The target is Endonuclease III from Xanthobacteraceae, or possibly a single domain of it. The site in question is mostly helical, with hydrophobic side chains flanked by positively charged ones, and the binder is a 121-residue nanobody.

Target sequence: MVTKRAQEICAVLVRLAAPDLSPKQLFDAVRQEFPDATRKEIVRAAFLAVITTADADCNKARKLQSFALAERPVAGTEI

Starting nanobody: QVQLVESGGGLVQAGGSLRLSCTASGYTFSFAFMAWYRQAPGKERELVAAIFDDGDSLYADSVKGRFTISRDNTKNTVSLQMDSLKPEDTAVYYCNALNLDEEGDSQDQFWGQGTQVTVSS

Numbering runs sequentially along each chain, without an antibody scheme. All structures and binding effects here come from computation, not measurement.

The site's hydrophobic part includes target Val43, Phe47, Leu48, Ile51 and Leu69, with Arg39, Lys40 and Arg44 nearby. The nanobody meets it with framework residues and its three loops, CDR1, CDR2 and CDR3. Each step makes replacements in the working design, the best nanobody so far, and is compared with it.

## Step 1: positions 33 and 56

How does threonine in place of both Phe33 and Asp56 change binding?

Result: It leaves predicted binding about as is, so neither is kept. In CDR1, Phe33 touches target Lys40, Val43, Arg44 and Phe47, while the smaller threonine reaches only Phe47. In CDR2, Thr56 still hydrogen-bonds to target Met1 but gives up the salt bridge to Arg44. Binder Asp53 gains one there, which may compensate.

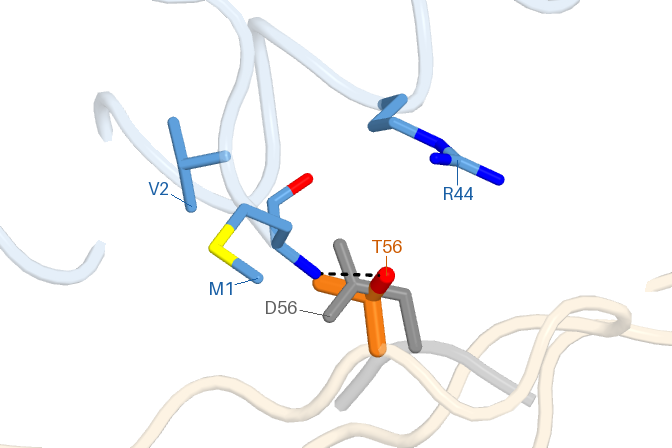
Threonine in place of Asp56, with the old side chain gray, the new one orange, and target Met1, Val2 and Arg44 blue. Throughout, dashed lines are the polar contacts of just the one model drawn; the text follows the consensus of the predictions, so the two can differ.

## Step 2: positions 98, 102 and 106

What verdict would you give proline in place of Leu98, aspartate in place of Glu102 and alanine in place of Ser106?

Result: Very unfavourable; predicted binding falls sharply, and no reliable pose emerges. Among these CDR3 residues, Leu98 rests against target Phe47 and Leu69, Glu102 hydrogen-bonds to the backbone of Arg39 and Lys40, and Ser106 only grazes Arg39. Proline may distort the loop, though its effect is not isolated.

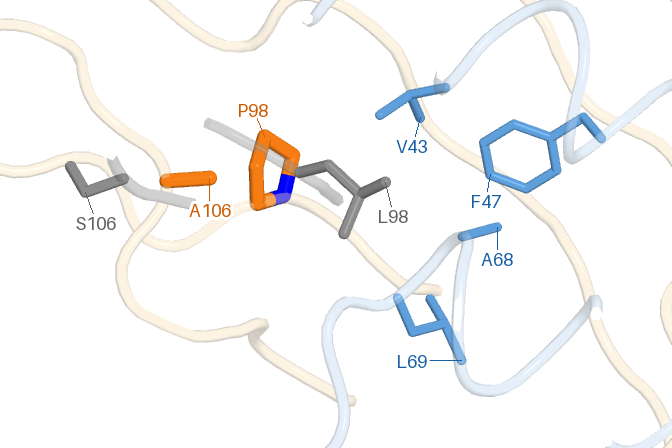
Proline in place of Leu98 and alanine in place of Ser106, overlaid on the earlier pose with target Val43, Phe47 and Leu69.

## Step 3: position 58

With lysine in place of Leu58, does the binder hold on any differently?

Result: Yes, it is predicted to lose much of its hold, with no dependable pose. Leu58, in CDR2, lies against target Phe47 and Leu48. Burying a charge among such nonpolar groups is costly, which probably explains the loss.

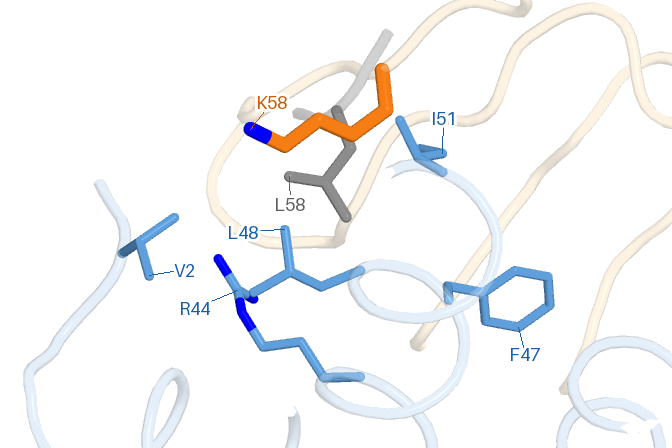
Lysine in place of Leu58, near target Phe47, Leu48 and Ile51.

## Step 4: position 100

What does lysine in place of Leu100 do to binding?

Result: It severely erodes predicted binding and leaves the pose uncertain. Leu100, in CDR3, sits against target Arg39 and Lys40. Their hydrocarbon stems can accommodate a leucine, but their positive tips would likely repel a lysine.

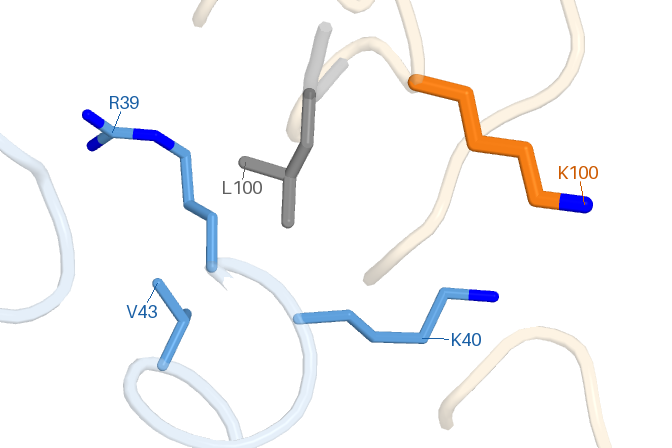
Lysine in place of Leu100, overlaid on the earlier pose with target Arg39, Lys40 and Val43.

## Step 5: positions 33 and 109

How would you judge isoleucine in place of Phe33 and threonine in place of Gln109?

Result: Favourable; predicted binding goes up, and both join the working design. Ile33 keeps the hydrophobic partners, target Val43 and Phe47, and lets go of Lys40 and Arg44. Thr109, in CDR3, preserves glutamine's hydrogen bond to the backbone of target Leu69. Compact side chains may fit more comfortably, but the contacts alone don't explain the gain.

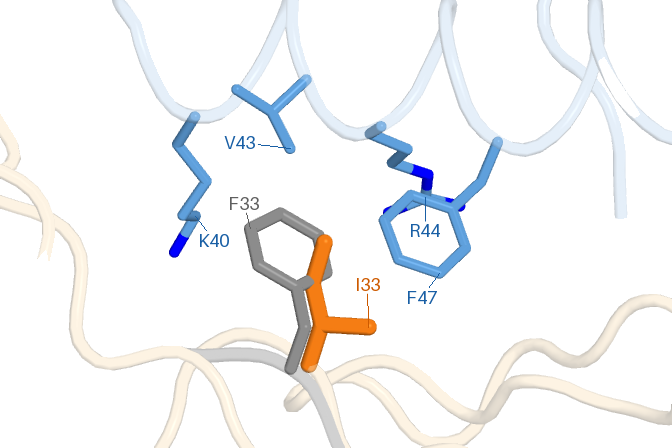
Isoleucine in place of Phe33, beside target Lys40, Val43, Arg44 and Phe47.

## Step 6: positions 58, 100 and 102

If we put isoleucine in place of both Leu58 and Leu100, and aspartate in place of Glu102, does the grip change?

Result: Yes, it is predicted to hold on better, and all three carry forward. Ile58 adds target Ile51 to leucine's partners, Phe47 and Leu48. Ile100 keeps leucine's contacts with target Arg39, Lys40 and Val43. Glu102 by now only skims the target, whereas the shorter Asp102 meets Thr38 and restores the backbone hydrogen bonds to Arg39 and Lys40. Wider hydrophobic contact and a better anchored CDR3 could both contribute.

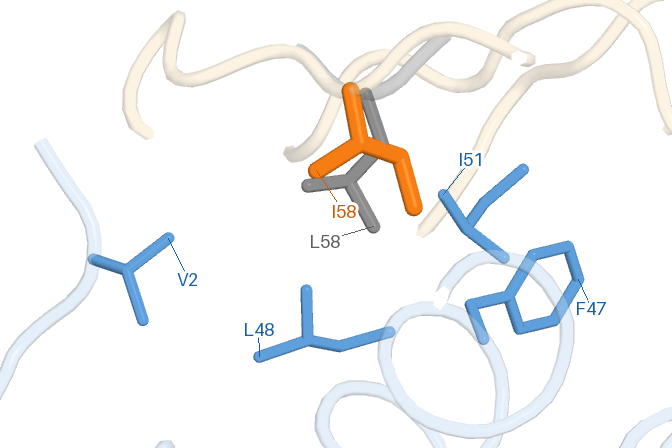
Isoleucine in place of Leu58, near target Phe47, Leu48 and Ile51.

## Step 7: positions 96, 100 and 107

How is binding changed by leucine in place of Asn96, glutamine in place of Ile100 and methionine in place of Gln107?

Result: Predicted binding erodes badly, and no trustworthy pose is found. All three lie in CDR3, where Asn96 hardly reaches the target. Glutamine puts a polar group where Ile100 meets target Val43, and methionine cannot reproduce Gln107's hydrogen bonds to target Arg39 and Ala68. Either mismatch could matter.

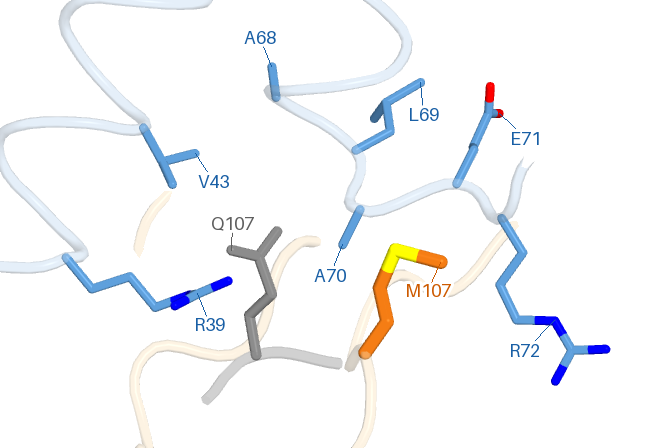
Methionine in place of Gln107, overlaid on the earlier pose with target Arg39, Ala68 and Ala70.

## Step 8: positions 98, 106 and 109

What is your verdict on isoleucine in place of Leu98, tyrosine in place of Ser106 and valine in place of Thr109?

Result: Unfavourable; predicted binding goes down. Ile98 still meets target Phe47, and Tyr106, like serine, only brushes Arg39. Valine lacks threonine's hydroxyl, and the hydrogen bond to target Leu69 disappears. Binder Asp102 also loses its backbone bonds, which a new bond from binder Gly104 to target Arg39 apparently cannot offset.

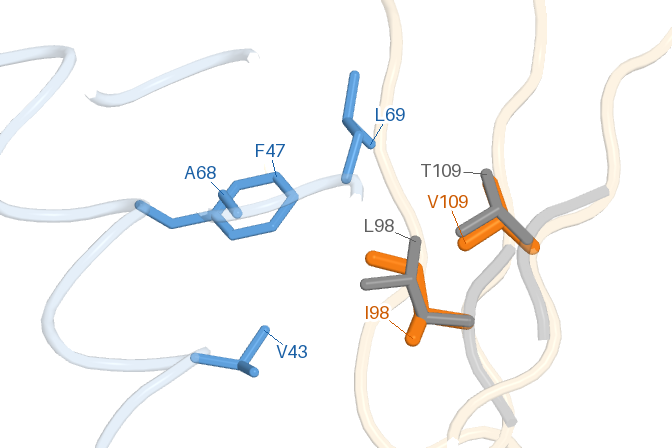
Isoleucine in place of Leu98 and valine in place of Thr109, with target Phe47 and Leu69.

## Step 9: positions 52 and 54

Do valine in place of Phe52 and glutamate in place of Asp54 alter the binder's hold?

Result: Yes, the predicted hold is far weaker, and the pose shifts. In CDR2, Val52 still touches target Arg44 and Phe47, but Glu54 finds no stable partner to replace Asp54's salt bridge with Arg44. Binder Asp53 switches from target Lys40 to Arg44, and distant Thr109 loses its hydrogen bond, suggesting that this loop helps seat the whole binder.

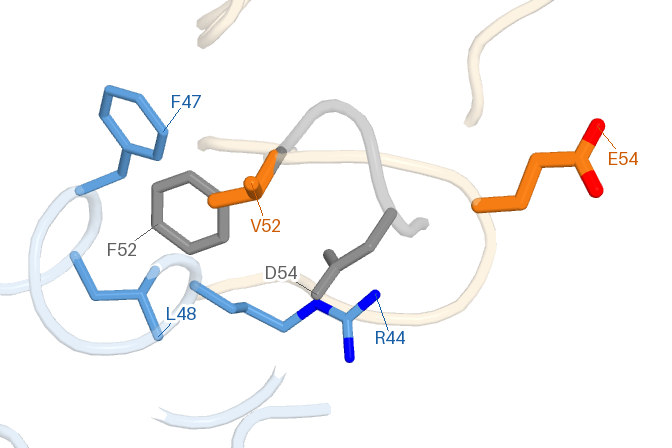
Valine in place of Phe52 and glutamate in place of Asp54, with the old binder overlaid on the new pose by target Arg44 and Phe47.

## Step 10: positions 52, 105 and 106

What happens to binding with isoleucine in place of Phe52, methionine in place of Asp105 and asparagine in place of Ser106?

Result: It drops steeply in the prediction, which gives no credible pose. Isoleucine removes the ring lying against target Arg44, and neutral methionine cannot make the salt bridges from CDR3's Asp105 to target Arg31 and Arg39. Both are plausible causes.

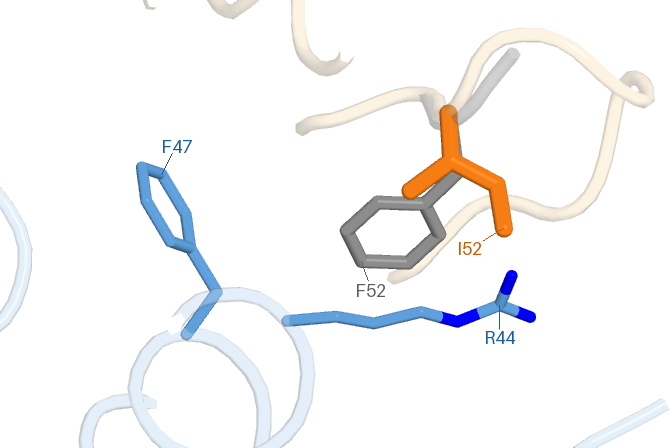
Isoleucine in place of Phe52, overlaid on the earlier pose with target Arg44 and Phe47.

## Step 11: positions 33, 54 and 106

How would you rate leucine in place of Ile33, glutamate in place of Asp54 and phenylalanine in place of Ser106?

Result: Very unfavourable; predicted binding goes far down. Leu33 keeps target Phe47 but loses Val43, Glu54 retains the salt bridge to Arg44, and Phe106 makes no lasting contact. Binder Phe52, Asp56 and Gln107 also lose contacts, so the cost may be spread across the interface.

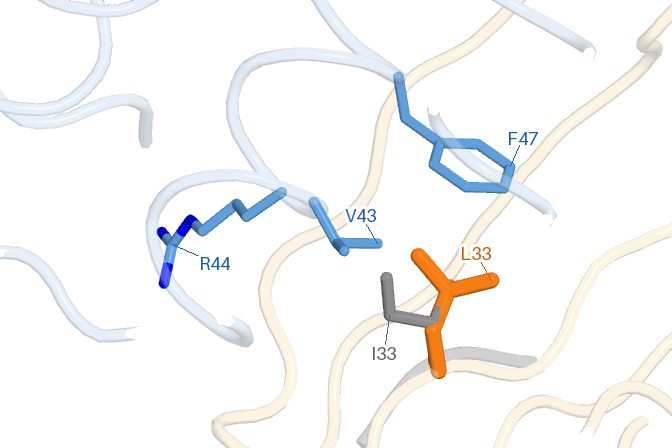
Leucine in place of Ile33, beside target Val43, Arg44 and Phe47.

## Step 12: positions 32, 52 and 98

With valine in place of Ala32, leucine in place of Phe52 and methionine in place of Leu98, is the hold any different?

Result: Yes, it is expected to be much weaker, and the pose is unresolved. Ala32, in CDR1, sits against target Lys40, Phe52 against Arg44 and Phe47, and Leu98 against Phe47. All three stay nonpolar, which points to shape as the problem without saying where.

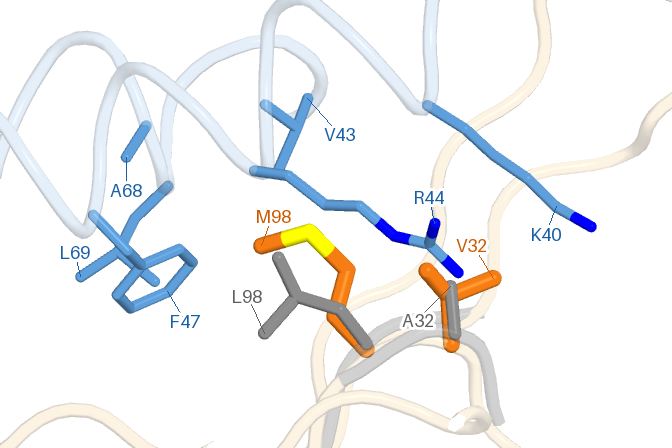
Methionine in place of Leu98 and valine in place of Ala32, with target Lys40, Val43 and Phe47.

## Step 13: positions 100 and 106

How do valine in place of Ile100 and glycine in place of Ser106 affect binding?

Result: They erode predicted binding. Valine, a carbon shorter, keeps target Arg39 and Lys40 but misses Val43. Gly106 remains at the fringe, though its flexibility may loosen the loop: binder Asp105 loses its salt bridge to target Arg39, and Gln107 no longer rests against that arginine.

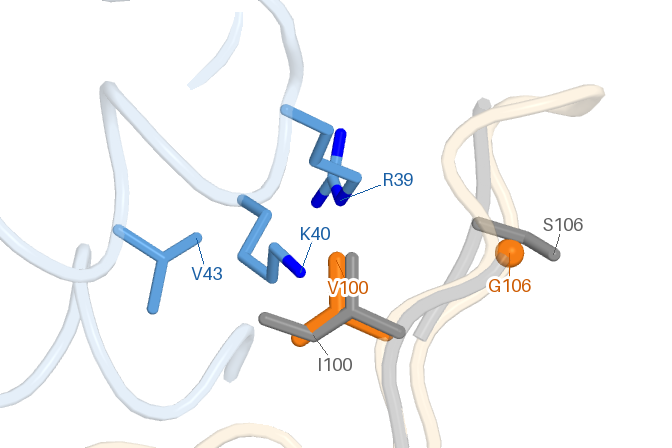
Valine in place of Ile100 and glycine in place of Ser106, with target Arg39, Lys40 and Val43.

## Step 14: position 56

What verdict would you give valine in place of Asp56?

Result: Favourable; predicted binding goes up, and valine enters the working design. It gives up aspartate's hydrogen bond to target Met1 and salt bridge to Arg44, but nestles against both Met1 and Val2. As in step 1, binder Asp53 picks up Arg44. The binder thus seems to gain hydrophobic contact while keeping that charge paired.

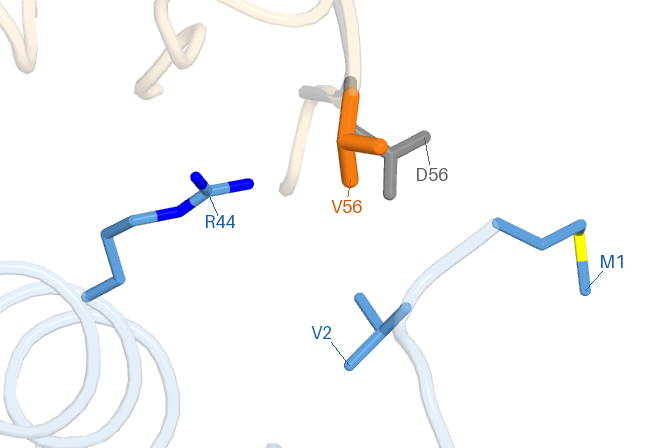
Valine in place of Asp56, near target Met1, Val2 and Arg44.

## Step 15: positions 105 and 109

If we put tyrosine in place of Asp105 and histidine in place of Thr109, does the binder hold on differently?

Result: Yes, it is predicted to lose some hold. His109 keeps the hydrogen bond to target Leu69 and also leans against that residue. Tyr105, however, only grazes target Arg39 and Glu71, forfeiting the salt bridges to Arg31 and Arg39. The missing negative charge is the likelier cause.

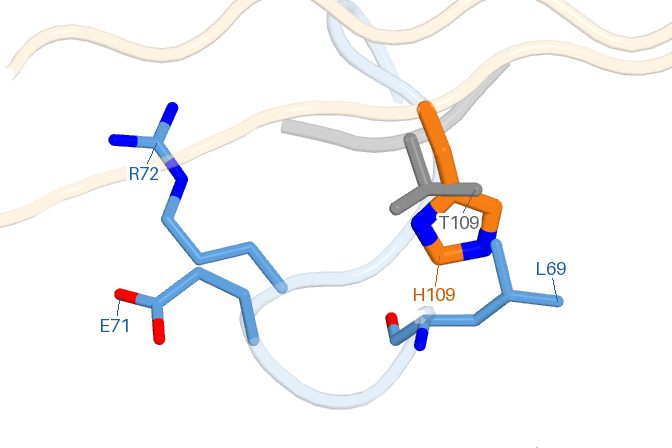
Histidine in place of Thr109, near target Leu69, Glu71 and Arg72.

## Step 16: position 52

How does leucine in place of Phe52 change binding?

Result: It greatly erodes predicted binding. Leu52 keeps target Arg44 and even adds Phe47, while binder Leu47 loses target Val50 and binder Val56 loses target Val2. With only one replacement, the loss traces to this position. A flat aromatic ring may suit arginine, or brace the neighbouring binder residues, in a way leucine cannot.

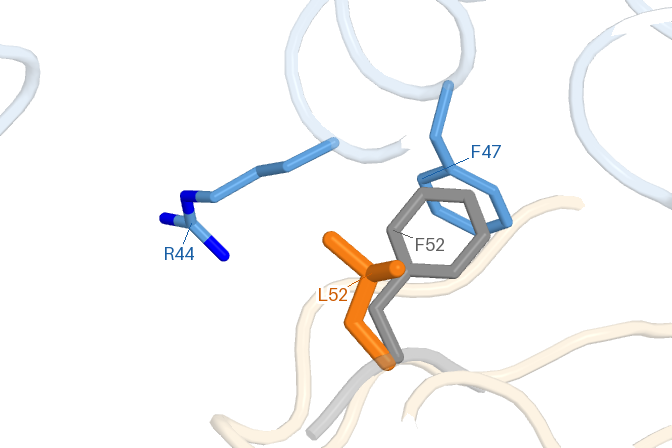
Leucine in place of Phe52, with the old binder overlaid on the new pose by target Arg44 and Phe47.

## Step 17: positions 52 and 58

How would you judge threonine in place of Phe52 and leucine in place of Ile58?

Result: Very unfavourable; predicted binding plunges, with no convincing pose. Leucine served at position 58 in earlier working designs, though without reaching target Ile51. Suspicion therefore falls mainly on trading the ring beside target Arg44 for a small polar group.

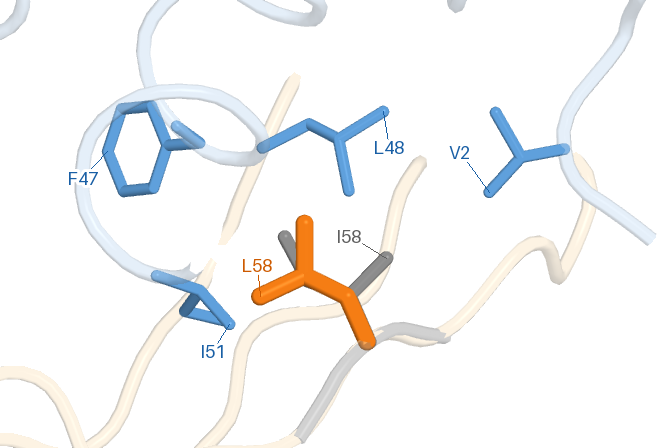
Leucine in place of Ile58, overlaid on the earlier pose with target Phe47, Leu48 and Ile51.

## Step 18: positions 54, 98 and 100

Do asparagine in place of Asp54, tyrosine in place of Leu98 and valine in place of Ile100 change the grip?

Result: Yes, the modelled grip is far weaker. Uncharged Asn54 loses the salt bridge to target Arg44. Bulky Tyr98 leaves target Phe47 for Val43 and Leu69, and Val100 again falls short of Val43. Binder Ala50 also loses target Phe47, so both charge pairing and hydrophobic fit appear to suffer.

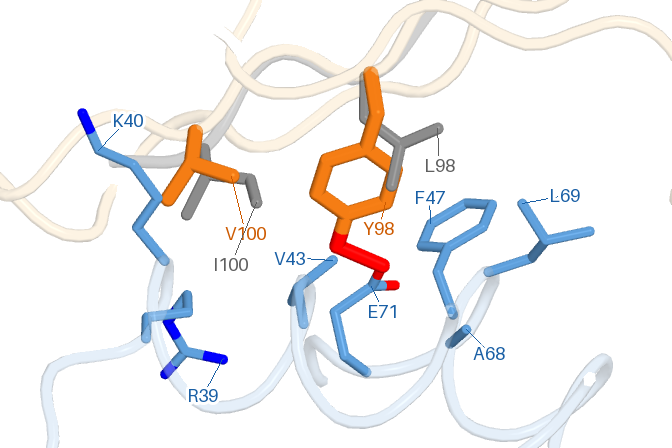
Tyrosine in place of Leu98 and valine in place of Ile100, with target Val43, Phe47 and Leu69.

## Step 19: positions 52, 58 and 107

What do tyrosine in place of Phe52, serine in place of Ile58 and phenylalanine in place of Gln107 do to binding?

Result: They sharply erode predicted binding, and no pose can be trusted. Serine is small and polar for the patch at target Phe47, Leu48 and Ile51, and phenylalanine cannot supply Gln107's hydrogen bonds. Tyr52 keeps a ring, but cannot be judged apart from these changes.

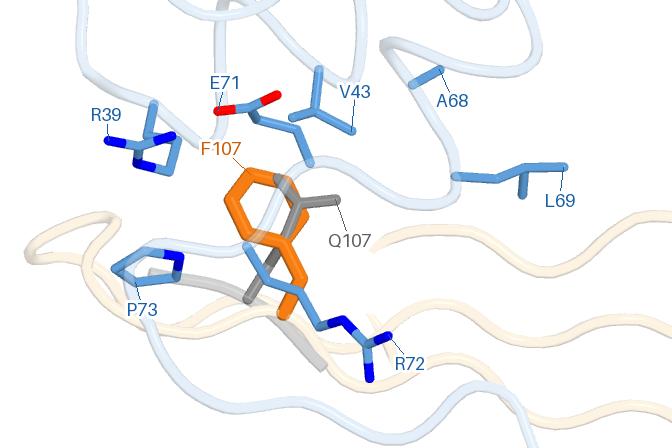
Phenylalanine in place of Gln107, near target Arg39, Ala68 and Leu69.

## What the predictions favor

The best design is the one from step 14, carrying Ile33, Val56, Ile58, Ile100, Asp102 and Thr109. It is predicted to bind far better than the start, with a confidently modelled interface.

Final nanobody: QVQLVESGGGLVQAGGSLRLSCTASGYTFSFAIMAWYRQAPGKERELVAAIFDDGVSIYADSVKGRFTISRDNTKNTVSLQMDSLKPEDTAVYYCNALNIDDEGDSQDTFWGQGTQVTVSS

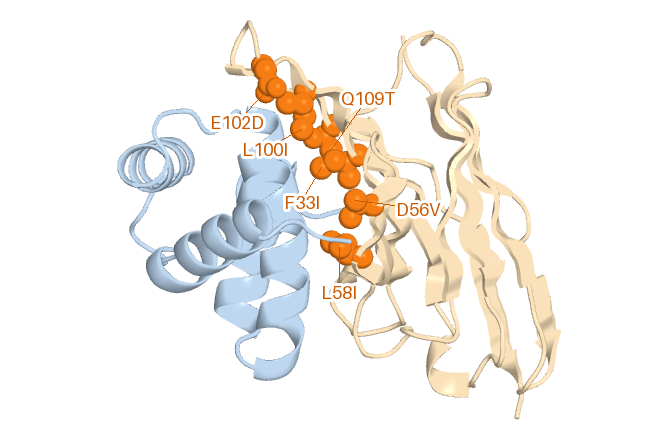
The whole final complex, with the target pale blue, the binder pale orange and the side chains that differ from the start as orange spheres.

The predictions favor closely fitting aliphatic side chains over the target's hydrophobic patch: binder Ile33, Ile58 and Leu98 around Phe47, Ile100 reaching Val43, and Val56 against Met1 and Val2. Binder framework residues Tyr37, Leu47 and Trp111 extend this surface, though no step tests them. Position 52 favors phenylalanine beside target Arg44; every variant lacking it fares far worse.

Around that core, the predictions favor acids facing the target's positive charges: binder Asp53 and Asp54 at Lys40 and Arg44, and Asp105 at Arg31 and Arg39. Binder Asp102, Gln107 and Thr109 supply short or polar side chains that hydrogen-bond to the target's backbone.

The clearest things to avoid, each tested alone, are lysine at binder position 58 or 100 and leucine at 52. Combined replacements also argue, less firmly, against shortening Ile100, neutralising Asp54 or Asp105, and removing the hydrogen-bonding groups at 107 and 109.